Interviewer: A lone tryptophan sits in a loop of this binding site, alongside a largely hydrophobic helix. The target is a DUF1285 domain-containing protein, and the binder is a 92-residue minibinder.

Target sequence: MWQPDHTGTIDIAINNNGEWFHEGAKIQRQALADLFATILRKEGDAYFLVTPAEKMAIQVADVPFIATDLDVRGSGKATELLFTTNVGDYVMAGPDNQIVMRGERPYLHIRNGLEARLTRNVYYRLIEHGIEEADHLYVYSQGQPFDLGLLH

Starting binder: QSAIDMYIKELLKYVNSDLPISEVLMIAAARLSKSLAKYSKKAAEDFQREYDKIIKNASKMDEKEVTLRLIFLGLFGYGVLHQLMKEAAANQ

Modelled complex:
């Protein structure tokens, strides 16, 4: 883990759809944005790009990543939920990669506090695999239940 | 201006390029090597040595790994350049 000597702010913003902007201009070449995501860190509610030399605060509107696809294997409580993110990661929901609801918005933990928001389409596909227990809708992955909230 | 910002601005010169990202990173590395040499022969030689290690071993790595190594080299190298530029400005 790097502890850089210089801190500050860099004019980079990640919008609600996981798109990167530098000095107000969208970084059109996604491969560049994805590369800089590799040095992205979250500390509390703040986000930084971190190198051995620098720790530069950036702006993130909601979360930096978007879960754009879901592959479901198995059934019932033996289900495995594999998500694909907009940066090309494959993440299996489970103990280290939890699904949480904040209001009506579903989030998936990716790494080190960094999260992805599920697209509406991915969320609707997710709830098709839900199991009703005590007026709540749950989904399972790697034996872990994730509470998607009250039915009705 | 931060070192990360200097590197981003260099890479954004190629936003409309058809070049593979690895080639963009190699061009940026060549330009960085020249910039380092303006301030420190040793820094430029150290940078070039690390670059050459990546290229020498590139056939043994997939393109994603080569790309990641090149981006980290660029980030580190711009950190060194930024520090050298600060030192030069302080001594004027």
């Amino acid at each position: 883990m790097w502890q850089p000597d210089h801190t500050g702010t860099i004019d980079i913003a990640i919008n609600n759809n996981g798109e990167w902007f530098h000095e107000g201009a969208k970084i059109q070449r996604q491969a560049l944005a994805d590369l800089f995501a590799t040095i992205l860190r979250k500390e509390g509610d703040a986000y930084f790009l971190v190198t051995p030399a620098e720790k530069m605060a950036i702006q993130v509107a909601d979360v930096p990543f978007i879960a754009t696809d879901l592959d479901v294997r198995g059934s019932g409580k033996a289900t495995e939920l594999l998500f694909t993110t907009n940066v090309g990661d494959y993440v299996m929901a489970g103990p280290d990669n939890q699904i949480v609801m904040r209001g009506e918005r579903p989030y998936l933990h990716i790494r080190n506090g960094l999260e992805a928001r599920l697209t509406r389409n991915v969320y609707y596909r997710l709830i098709e695999h839900g199991i009703e227990e005590a007026d709540h809708l749950y989904v399972y992955s790697q034996g872990q239940p994730f509470d998607l909230g009250l039915l009705h | 201006q931060s070192a990360i910002d200097m590197y981003i601005k260099e890479l954004l010169k190629y936003v409309n390029s058809d070049l593979p990202i690895s080639e963009v990173l190699m061009i940026a590395a060549a330009r960085l090597s020249k910039s380092l040499a303006k301030y420190s022969k040793k820094a430029a030689e150290d940078f070039q040595r690390e670059y050459d290690k990546i290229i020498k071993n590139a056939s043994k790595m997939d393109e994603k790994e080569v790309t990641l190594r090149l981006i980290f080299l660029g980030l580190f190298g711009y950190g060194v350049l930024h520090q050298l530029m600060k030192e030069a400005a302080a001594n004027q």

Designer: Every structure here, and every verdict on whether binding rises, falls or holds, is computed rather than measured.

Interviewer: Take I21→A in the binder's second helix, where isoleucine rests on target A31 and L32. Beneficial, detrimental or neutral?

Designer: Strongly detrimental, by prediction. Alanine only grazes target R29 and A31. Binder S17 gains a hydrogen bond to R29, but binder Y7 leaves target F36. A methyl group is probably too short to cover this hydrophobic patch.

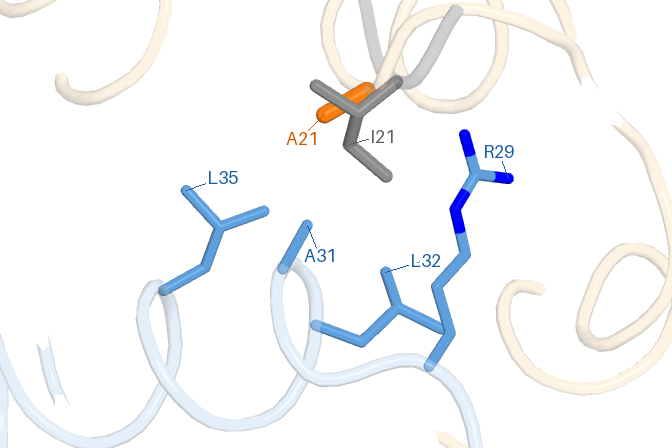
I21→A, with the old side chain in gray, the new one in orange, and target R29, A31, L32 and L35 in blue. These views use one predicted model apiece and draw its polar contacts as dashes; the description keeps to bonds found in a majority of the models.

Interviewer: Binder L25 brushes target L35, and F72, in the binder's fourth helix, brushes target T38 and I39. Would a variant with L25→M and F72→V lose grip?

Designer: Yes, its predicted grip loosens greatly. Neither new residue holds a lasting contact, and binder L11 loses target L32. These lightly touching residues may support their neighbors, though I can't apportion the damage.

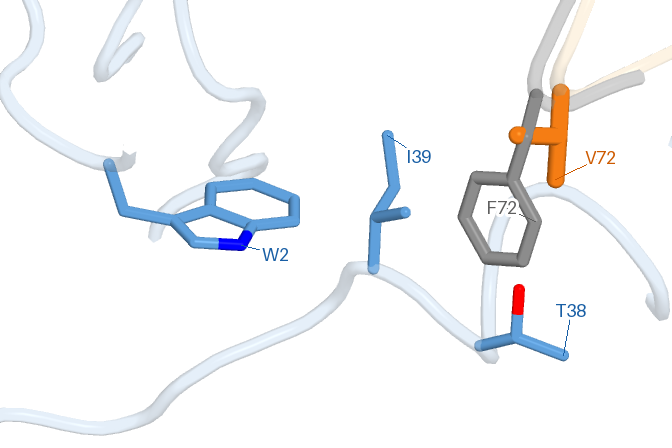
F72→V beside target W2, T38 and I39.

Interviewer: How would binding shift with S2→A and L11→E? The serine lies against target M56, the leucine against L32 and F36.

Designer: It is expected to weaken sharply. No reliable bound arrangement emerges. Burying a charged glutamate against hydrophobic residues is a plausible cause, but the two substitutions aren't separated.

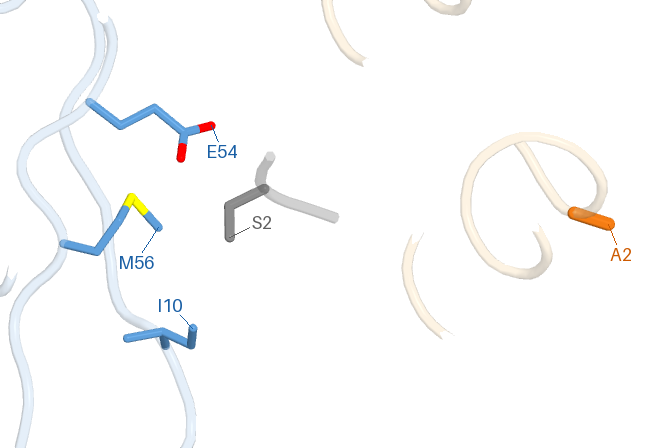
S2→A near target I10, E54 and M56, with the variant overlaid on the earlier design's pose.

Interviewer: In the first helix, binder I4 nestles among target I10, L49, T51, E54 and M56, with a backbone hydrogen bond to E54. Quick check on I4→K: gain, loss or wash?

Designer: A large predicted loss. The binder can't be placed with confidence, probably because this mostly nonpolar pocket accommodates lysine's charge poorly. The starting design remains the current lead.

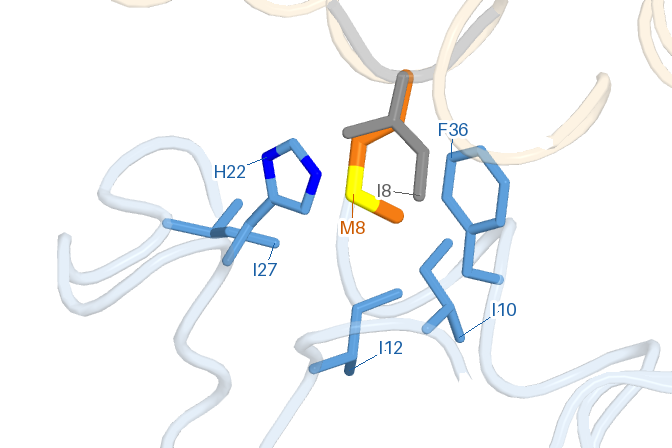
The I8→M substitution, discussed separately, beside target I10, I12, H22, I27 and F36.

Interviewer: Binder I8 touches target I12, H22 and F36, and binder T67 touches target L35. Which label suits I8→M with T67→V?

Designer: Detrimental, in the prediction. Methionine keeps the same partners, while valine only skims L35. Trading a compact, branched isoleucine for a flexible chain may cost something, but this pair alone can't assign blame.

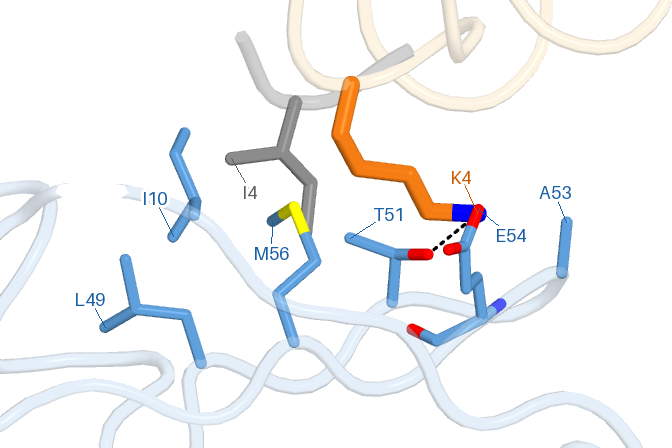
I4→K among target I10, L49, T51, E54 and M56.

Interviewer: Binder F72 only brushes target T38 and I39, and binder F76 has no consistent partner. Would F72→H with F76→I loosen the grip?

Designer: No, the modelled grip tightens. H72 now lies against the target's tryptophan, W2, and I76 against target P52. The fourth helix seems to benefit from engaging these loop rings, though neither substitution earns the credit alone. Both enter the current lead.

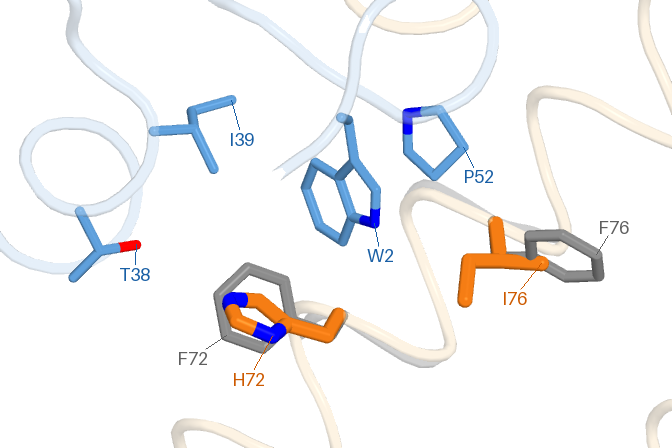
F72→H and F76→I with target W2, T38, I39 and P52.

Interviewer: How would binding respond to I4→L, where isoleucine occupies the pocket of target I10, L49, T51, E54 and M56?

Designer: It is predicted to strengthen, and leucine is carried forward. It stops packing against E54 but keeps the backbone hydrogen bond and the other partners. The contacts don't explain the gain; perhaps leucine's branching fits better while keeping the pocket nonpolar, as lysine does not.

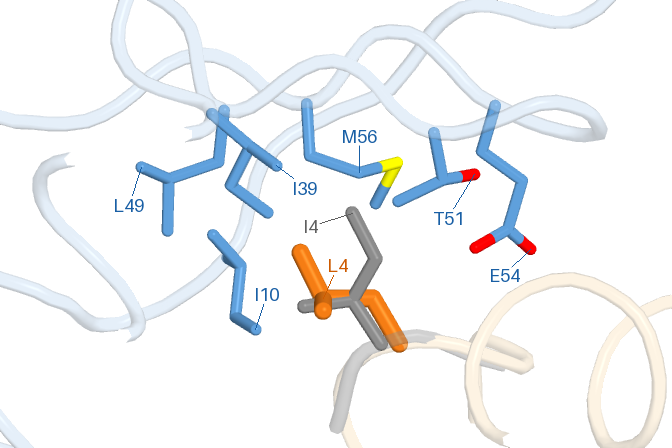
I4→L among target I10, L49, T51, E54 and M56.

Interviewer: Now S2→H, at the loop serine touching target M56. Gain, loss or wash?

Designer: A heavy computed loss. Histidine still meets M56, but binder D5, L11 and I21 lose their packing with target I10, F36 and L35, respectively. The bulkier ring may nudge the binder out of position.

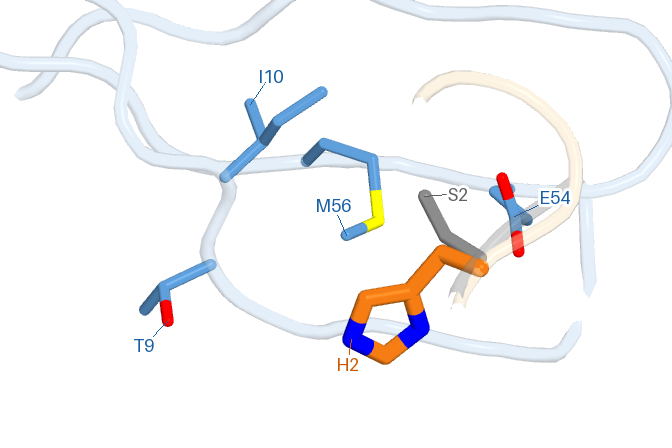
S2→H near target T9, I10, E54 and M56.

Interviewer: Binder V15, in a loop, contacts target Q28 and R29, and binder I71 contacts target L35. Choose a label for V15→E with I71→F.

Designer: Beneficial, as modelled, and both join the current lead. E15 lies along target I27 and Q28 and hydrogen-bonds to the backbone of Q28 and R29. F71 spans target L35, F36 and I39, although binder L11 loses F36. A carboxylate suits exposed backbone amides, and an aromatic ring covers more hydrophobic surface, so either could contribute.

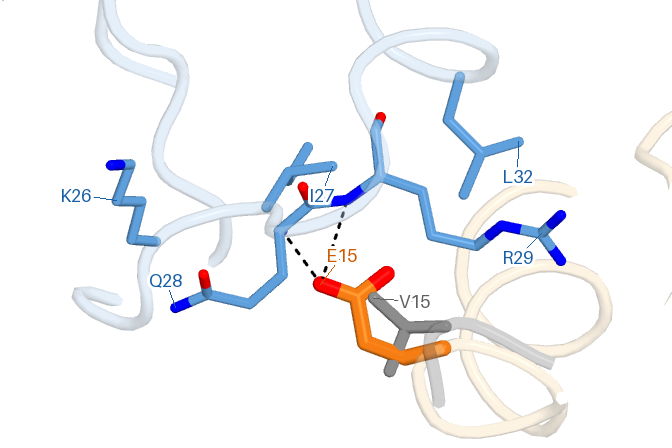
V15→E beside target K26, I27, Q28, R29 and L32.

Interviewer: Would E15→Y with L75→F lose grip? The glutamate holds that target loop, and the leucine touches target W2, I39 and T51.

Designer: Yes, the grip is expected to loosen. Y15 gives up the hydrogen bonds and merely grazes R29, while F75 trades W2 for P52. Binder Y14 also loses its backbone bond to R29, and binder L4 and L25 part from target T51 and L35. Weaker anchoring of the loop is one likely factor.

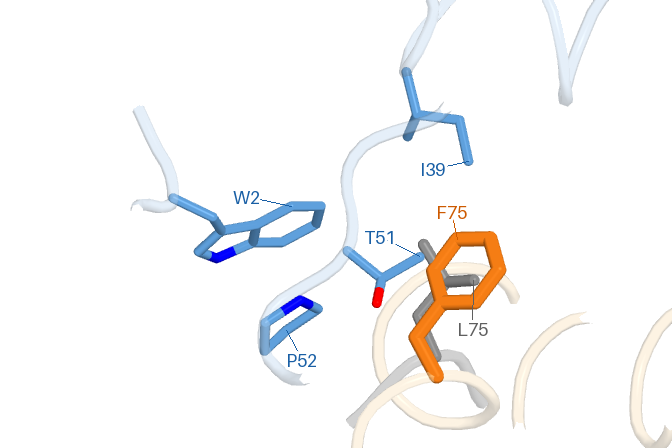
L75→F with target W2, I39, T51 and P52.

Interviewer: Binder T67 sits on target L35, and binder H72 on target W2. How would binding move with T67→V and H72→M?

Designer: It probably doesn't, according to the prediction. Valine keeps L35, and methionine touches both W2 and I39. The current lead stays.

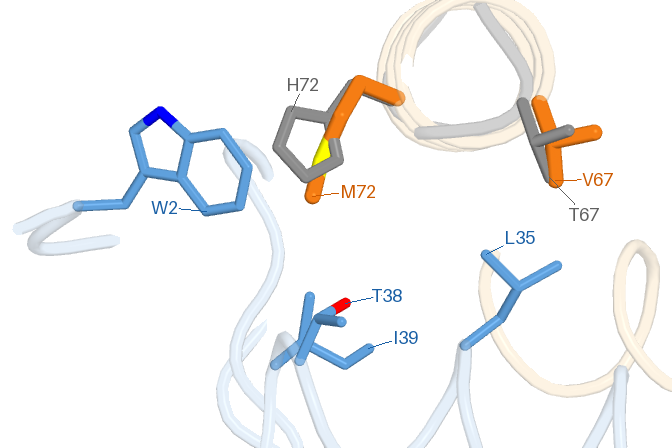
H72→M and T67→V beside target W2, L35, T38 and I39.

Interviewer: And H72→M alone, replacing that histidine against W2: gain, loss or wash?

Designer: A predicted wash. Methionine again adds I39 to no clear benefit, so either side chain seems adequate against the tryptophan. This also suggests T67→V is neutral here, casting suspicion on I8→M in the earlier pair, although the background differs.

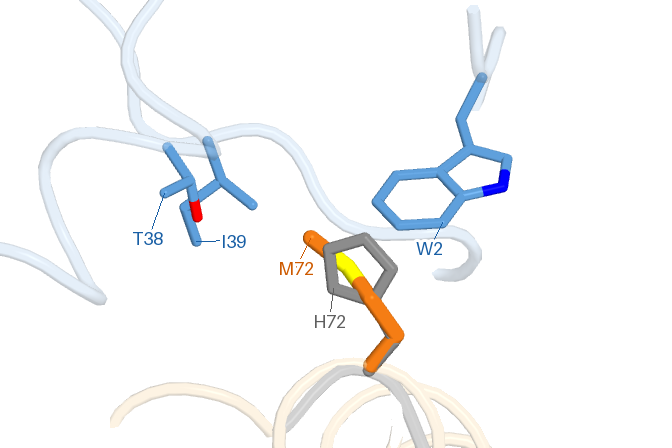
H72→M near target W2, T38 and I39.

Interviewer: Binder L68 meets target T38, and binder I76 meets target P52. Is L68→Y with I76→K beneficial, detrimental or neutral?

Designer: Neutral, as computed, so neither is kept. Tyrosine retains T38, while lysine scarcely reaches P52. Close packing on that proline may be dispensable, unless the substitutions offset each other.

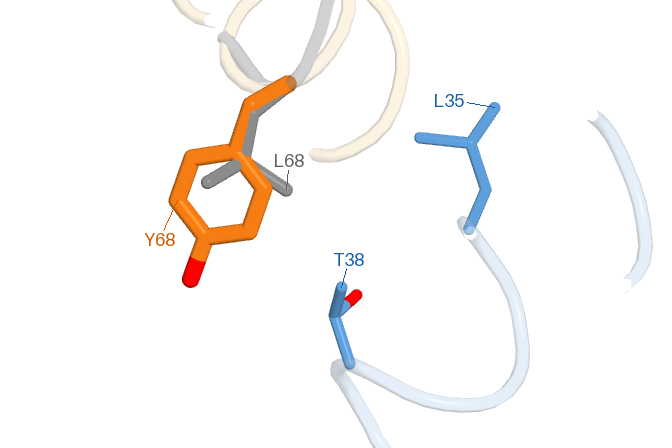
L68→Y beside target L35 and T38.

Interviewer: Would R69→K with K86→A cost any grip? Neither fourth-helix residue has a stable contact with the target.

Designer: No, the predicted grip stays about the same. The replacements don't engage the target either, which probably explains it. The current lead is unchanged.

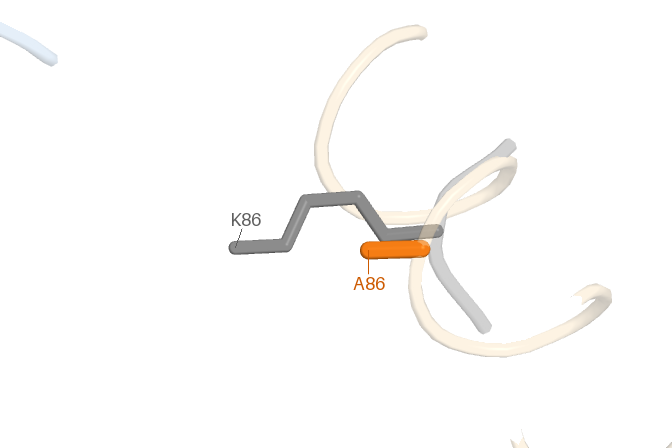
K86→A, with no target residue near enough to draw.

Interviewer: How would binding shift with L11→I, where leucine now touches just target L32?

Designer: Little shift is expected, and leucine stays. Isoleucine keeps L32. Binder S17 gains hydrogen bonding to target R29, while binder L12 and L25 lose target I27 and L35, so the changes may balance.

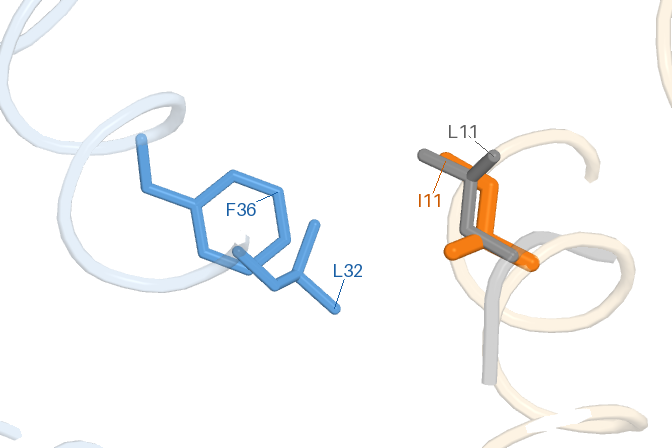
L11→I beside target L32 and F36.

Interviewer: Which variant ranks best overall?

Designer: The one carrying I4→L, V15→E, I71→F, F72→H and F76→I. Its modelled interface is confident, and it is predicted to bind far better than the start.

Final binder: QSALDMYIKELLKYENSDLPISEVLMIAAARLSKSLAKYSKKAAEDFQREYDKIIKNASKMDEKEVTLRLFHLGLIGYGVLHQLMKEAAANQ

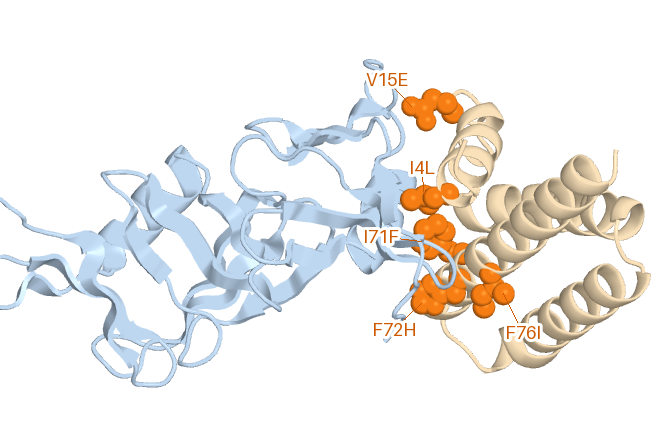
The final complex, with the target pale blue, the binder pale orange, and side chains that differ from the start as orange spheres.

Interviewer: So what does this target want from a binder?

Designer: The predictions favor well-fitted hydrophobic packing with polar anchors beside it. On the binder, that means leucine at position 4 for the pocket around target I10 and L49, probably isoleucine at 8, leucine or isoleucine at 11, and isoleucine's reach at 21 for target A31 and L32.

They favor glutamate at binder position 15, bonding to the backbone of target Q28 and R29, together with phenylalanine at 71 across the target helix. Histidine at 72 and isoleucine at 76 also help as a pair, with methionine serving about as well against target W2. Binder positions 67, 68, 69, 76 and 86 show some tolerance.

They disfavor lysine at 4, a bulky ring at 2 and trimming 21 to alanine. Less certainly, because the evidence comes from pairs, they advise against a charge at 11, tyrosine at 15, valine at 72, and replacing the leucines at 25 and 75.